User: What is the target, and where does the binder sit?

Reply: It is a peptidase M41 domain-containing protein from Planctomycetales, possibly just one domain. The site is a largely hydrophobic helical surface bordered by a polar loop.

User: Here is the target: MDDDIQLTAYHEAGHAVMAWYLGGVVERLTISPDTDDGPSRFGDTRVVWRTSQWSERELAVREIKVSLAGPVVEMVYSGDQYEPQFLAEWQHDWAMAVERASTFLPTGNAKVTYLQTMIAELIKFIERDDTWAAVAALADELEAHESLGAEEVSEILRAWPIG

And the starting 89-residue minibinder: HKKSGREVPLQLIFLQLQINFLAEDIRAAGEAGEPDEEFEELRERLESIEAQVDAIDSPQFQGHIDSLREQLAEVRAELERERERARRQ

How do they meet?

Reply: Every structure and binding outcome here is computed, not measured. The binder's first helix lays L10, I13, F14, L17 and F21 along the target, from M75 and L87 past W94 to V112. Binder Q60, F61 and H64 meet target Y82, P84 and L87. This is our initial working design, and mutations always refer to the binder.

User: How do K2→R, S4→G, R6→M and F14→R alter the interaction?

Reply: The predicted interaction is greatly diminished, with no reliable placement of the binder. F14 normally rests against target L115, Q116 and I119, where a charge is plausibly costly, but four simultaneous mutations obscure the cause.

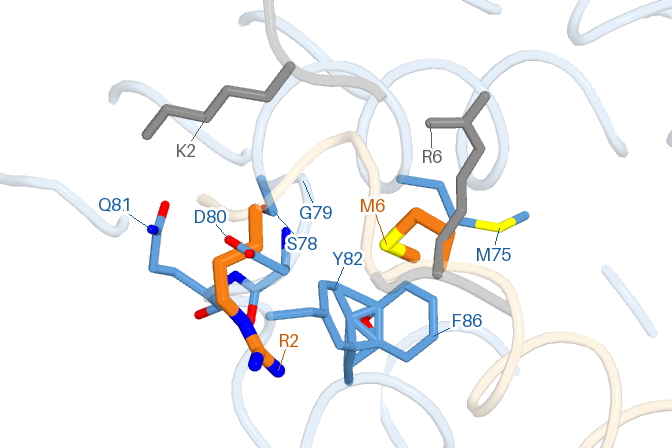
R6→M and K2→R overlaid on the earlier pose near target M75 and G79, with old side chains gray, new ones orange and target residues blue. Only one of the repeated predictions is pictured each time, with dashes for its possible hydrogen bonds; only those that persist from model to model count as bonds in the text.

User: Do K3→M, S4→T, Q18→S and E82→Q weaken or strengthen binding?

Reply: Neither; predicted binding is about steady, so the working design stays. S18 only grazes target V112, which Q18 lay against, suggesting that contact matters little. The other positions contribute little contact either way.

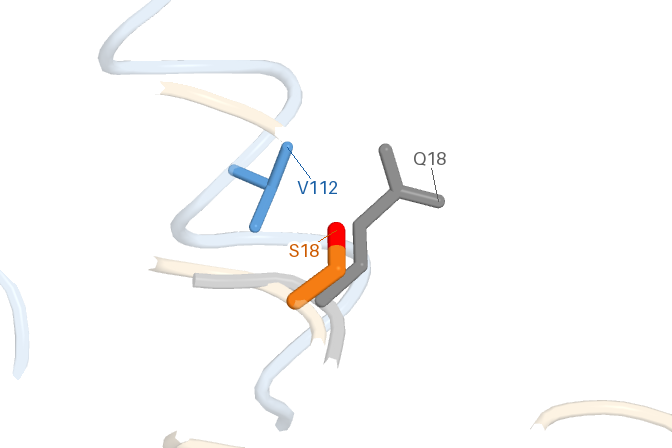
Q18→S beside target V112.

User: Does the candidate with R6→W, L10→F, L12→V and L17→V retain less affinity?

Reply: Yes, far less is predicted, and its pose is uncertain. R6 loses the charge it paired with target E127, while phenylalanine may crowd L10's place against target M75 and I119. Neither effect is isolated.

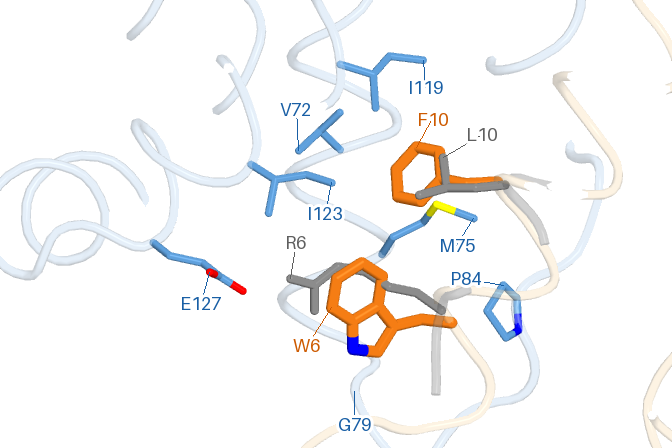
R6→W and L10→F near target M75, I119 and E127.

User: Do H1→W, P9→W, L10→F and H64→W leave affinity intact?

Reply: No, predicted affinity drops, and no dependable pose emerges. Tryptophan may be too bulky to reproduce H64's hydrogen bond to the target's P84 backbone, though the other large rings could also interfere.

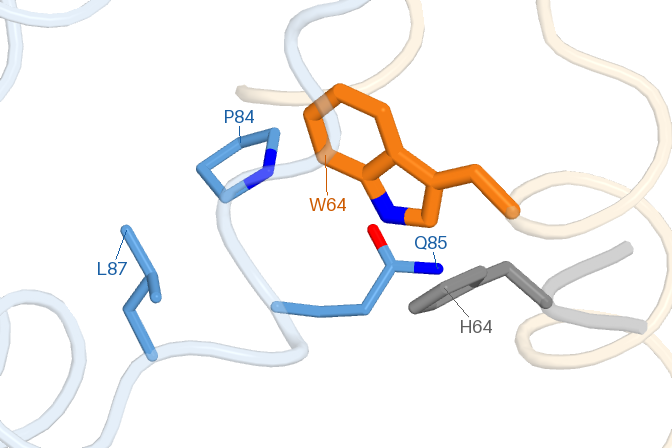
H64→W near target P84 and L87.

User: What do G5→L and F14→T do to the interaction?

Reply: They sharply diminish it in the prediction, leaving the pose unresolved. G5 only skims target D80, whereas F14 covers a hydrophobic patch. Small, polar threonine probably cannot fill that space, although L5 may contribute.

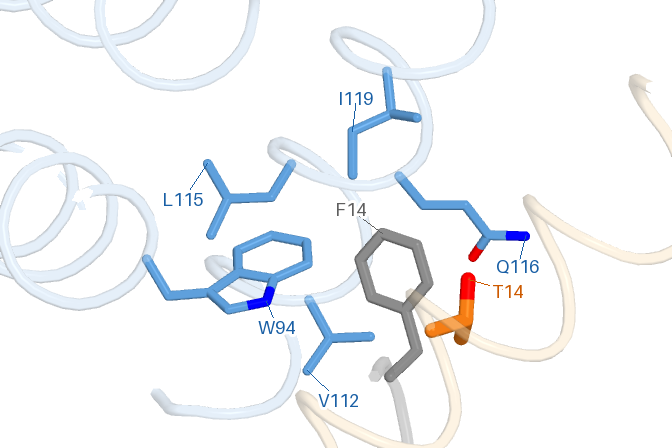
F14→T near target L115, Q116 and I119.

User: Is binding weaker or stronger with K2→Q, K3→N, F14→K and F21→N?

Reply: Much weaker, as modelled, with no trustworthy pose. Two aromatic side chains go at once, including F21, which contacts target V98, G108, K111 and V112. Polar replacements probably suit these surfaces poorly.

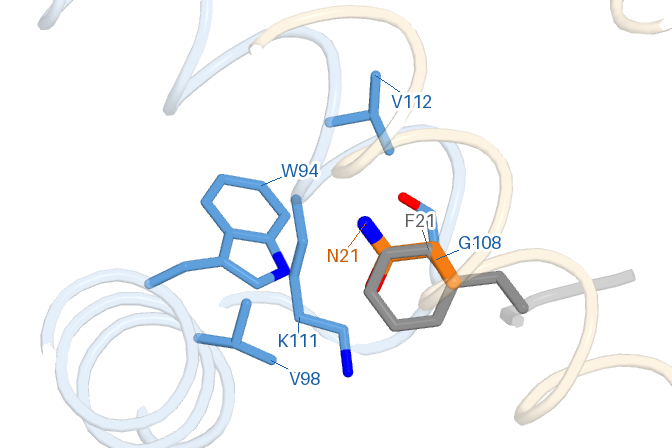
F21→N near target V98, G108, K111 and V112.

User: Is less affinity retained with K2→T, L12→F, I13→F and Q18→T?

Reply: No, predicted affinity is about the same, and the candidate is not kept. F12 still meets target L87, and F13 adds target Q91 to L87, W90 and W94. Binder L17 gains V112 while F21 loses V98, so the rings seem accommodated without net benefit.

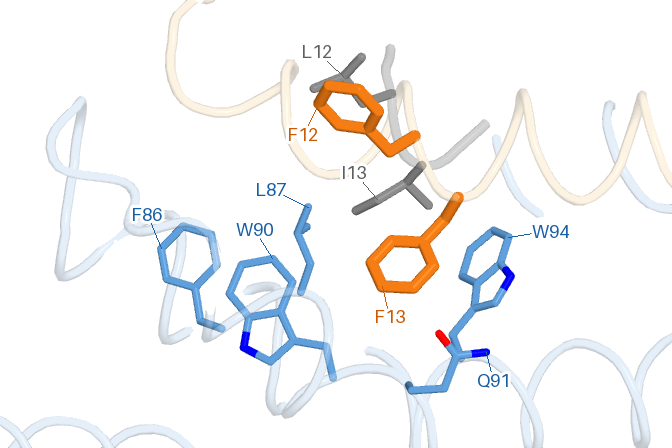
I13→F and L12→F near target L87, W90, Q91 and W94.

User: Does affinity survive K2→D, L17→Q, R45→V and F61→M intact?

Reply: No, computed affinity falls. Q17 adds a hydrogen bond to target W94 and reaches V98 and V112, M61 keeps target P84, and binder F14 loses L115. Burying a polar amide may cost more than it returns, but the contacts do not settle this.

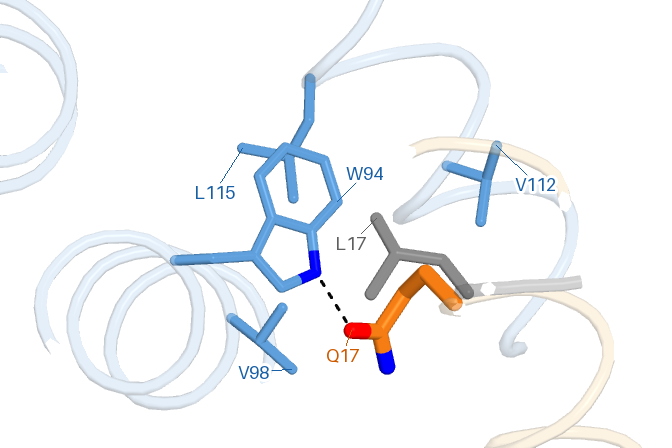
L17→Q near target W94, V98 and V112.

User: How do K2→Y, L10→Y, F14→R and Q60→L change the interaction?

Reply: It is predicted to be greatly diminished, and the binder has no convincing placement. Polar groups replace two hydrophobic contacts with target I119, and leucine lacks the amide Q60 offers the target's Y82 backbone. Any of these could matter.

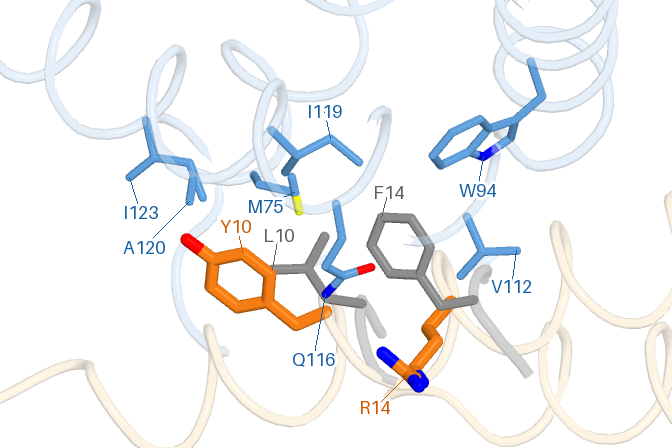
L10→Y and F14→R near target M75, Q116 and I119.

User: Do L12→Y and L17→D weaken or strengthen binding?

Reply: They weaken predicted binding severely, leaving the pose in doubt. L12 touches target L87 and has already tolerated a ring. The likelier problem is aspartate's charge where L17 meets target W94.

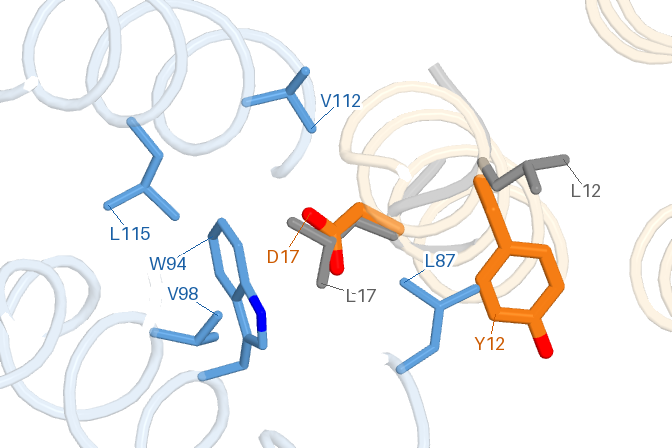
L17→D and L12→Y overlaid on the earlier pose near target W94 and L87.

User: Does the Q18→R and F21→N candidate retain less affinity?

Reply: Yes, much less is expected, with no reliable pose. Both original residues contact target V112. Since position 18 has tolerated serine and threonine, losing F21's ring is the stronger suspect, though arginine is not tested alone.

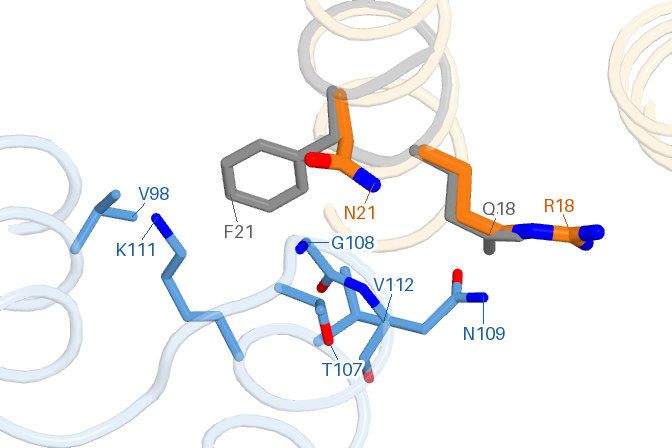
F21→N and Q18→R overlaid on the earlier pose near target G108 and V112.

User: Do F21→L and Q60→N leave affinity intact?

Reply: No, predicted affinity drops steeply, and the pose is uncertain. Leucine stays hydrophobic but lacks F21's flat face against target G108, so shape may matter. The shorter N60 might also miss the target's Y82 backbone.

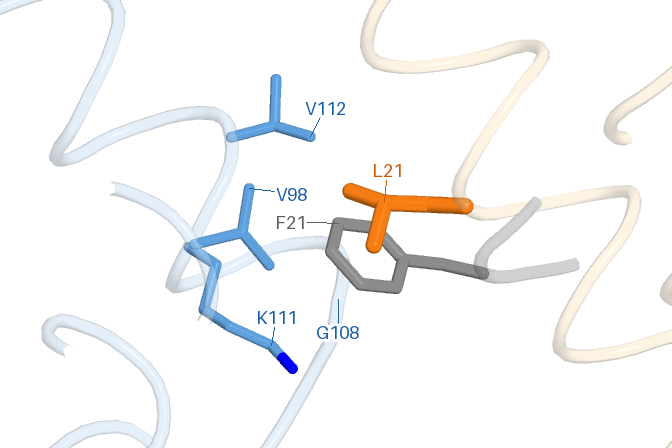
F21→L near target V98, G108, K111 and V112.

User: How do R6→M and Q60→K alter the interaction?

Reply: The predicted interaction is enhanced, and this becomes the working design. Position 6 trades its salt bridge with target E127 for hydrophobic contact with V76 and I123, keeping M75. K60 hydrogen-bonds to the target's backbone at D80 as well as Y82, and touches P84. Binder S4 also gains a hydrogen bond to D80, and P9 meets M75. The two mutations share the credit.

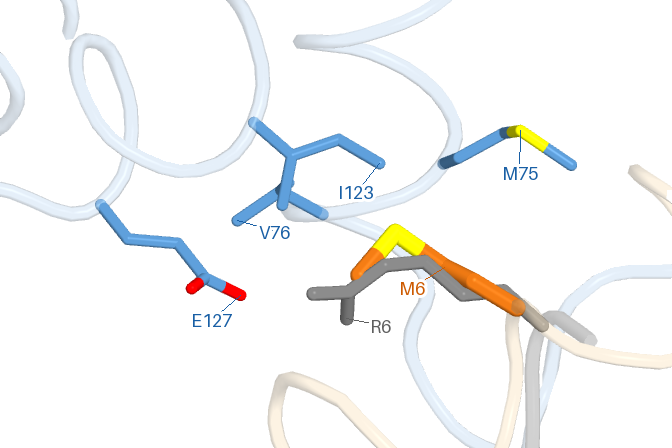
R6→M near target M75, V76, I123 and E127.

User: Do K2→R and L17→A weaken or strengthen binding?

Reply: They strengthen predicted binding, and both are carried forward. R2 only brushes target V76, E127 and W132, where K2 rested on V76. A17 keeps target W94, while binder F14 loses L115 and H64 loses P84. These contacts do not explain the gain, but a small, helix-friendly residue seems sufficient at 17.

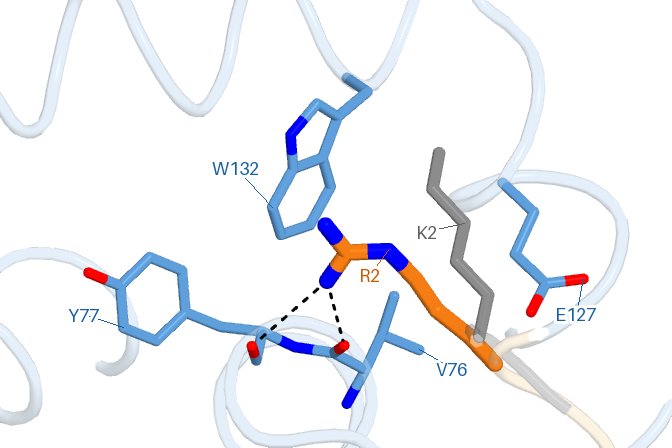
K2→R near target V76, E127 and W132.

User: Does the P9→V and F21→Y candidate retain less affinity?

Reply: Yes, far less is predicted. V9 adds target M75, L87 and W90 to proline's Y82 contact, but binder I13 loses L87 and Y21 loses V98. Valine may shift the helix, or tyrosine's hydroxyl may fit poorly.

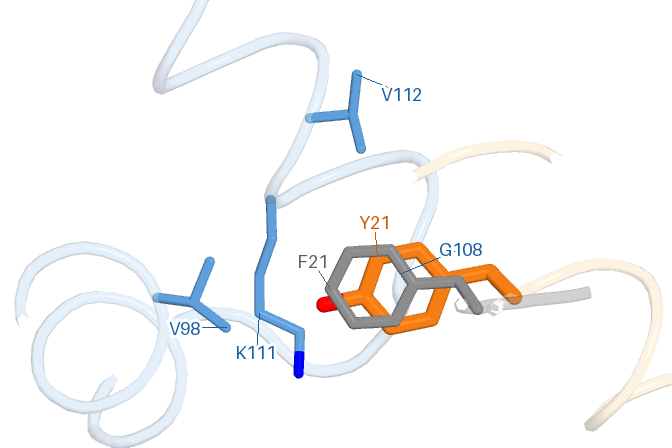
F21→Y near target V98, G108, K111 and V112.

User: Is affinity intact after M6→L and I13→F?

Reply: No, modelled affinity drops sharply. L6 loses methionine's contacts with target M75, V76 and I123, and F13 loses W94, though binder F61 gains Y82. F13 was tolerated earlier, which points toward branched leucine lacking methionine's reach, but the surrounding sequence now differs.

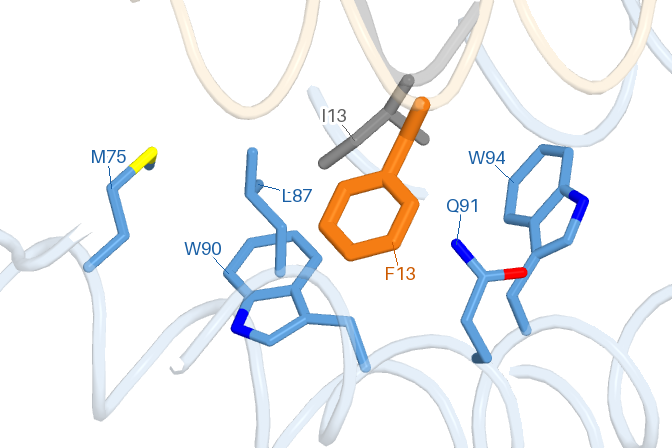
I13→F near target L87, W90 and W94.

User: How do G5→N, E37→P, H64→Q and R69→K alter the interaction?

Reply: The predicted interaction is enhanced, and all four join the working design. Where glycine only skimmed the target's loop, N5 hydrogen-bonds to D80 and the G79 backbone. Position 64 shifts from target L87 to P84, while 37 and 69 stay clear of the interface. N5 is a plausible, unisolated source of the gain.

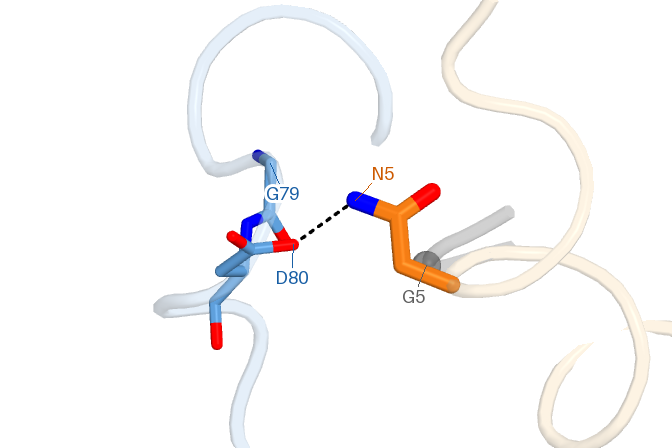
G5→N beside target G79 and D80.

User: Which design is best overall?

Reply: That one, which has a confidently modelled interface and is predicted to bind far better than the start. It carries K2→R, G5→N, R6→M, L17→A, E37→P, Q60→K, H64→Q and R69→K.

Its sequence is: HRKSNMEVPLQLIFLQAQINFLAEDIRAAGEAGEPDPEFEELRERLESIEAQVDAIDSPKFQGQIDSLKEQLAEVRAELERERERARRQ

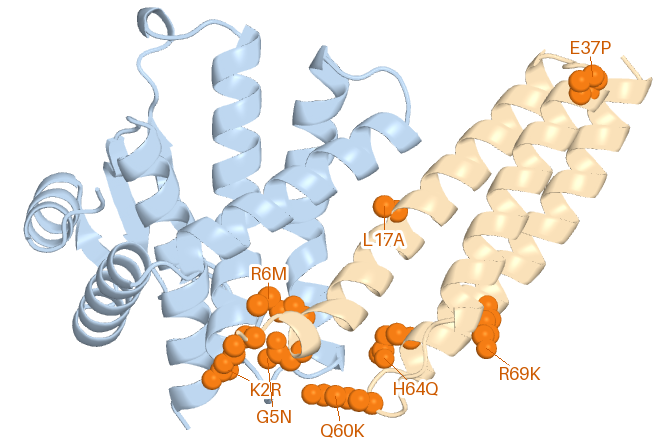
The final complex, with the target pale blue, the binder pale orange and the mutated side chains as orange spheres.

User: What does this target want from a binder?

Reply: The predictions favor a hydrophobic stripe along the first helix: flexible M6 against target M75, V76 and I123, L10 against M75, W90 and I119, and I13 against L87, W90 and W94. Phenylalanine is favored at binder positions 14 and 21, reaching target I119 and V112 respectively, with small, nonpolar A17 between them against W94.

At the target's loop, they favor hydrogen-bond donors, with binder N5 reaching G79 and D80, and K60 reaching the D80 and Y82 backbone. Binder F61 and Q64 cover neighboring P84.

They argue against replacing F14 or F21, placing rings at 10, putting polar residues at 17, or using leucine at 6. Because every candidate combines mutations, these position-level preferences remain inferences.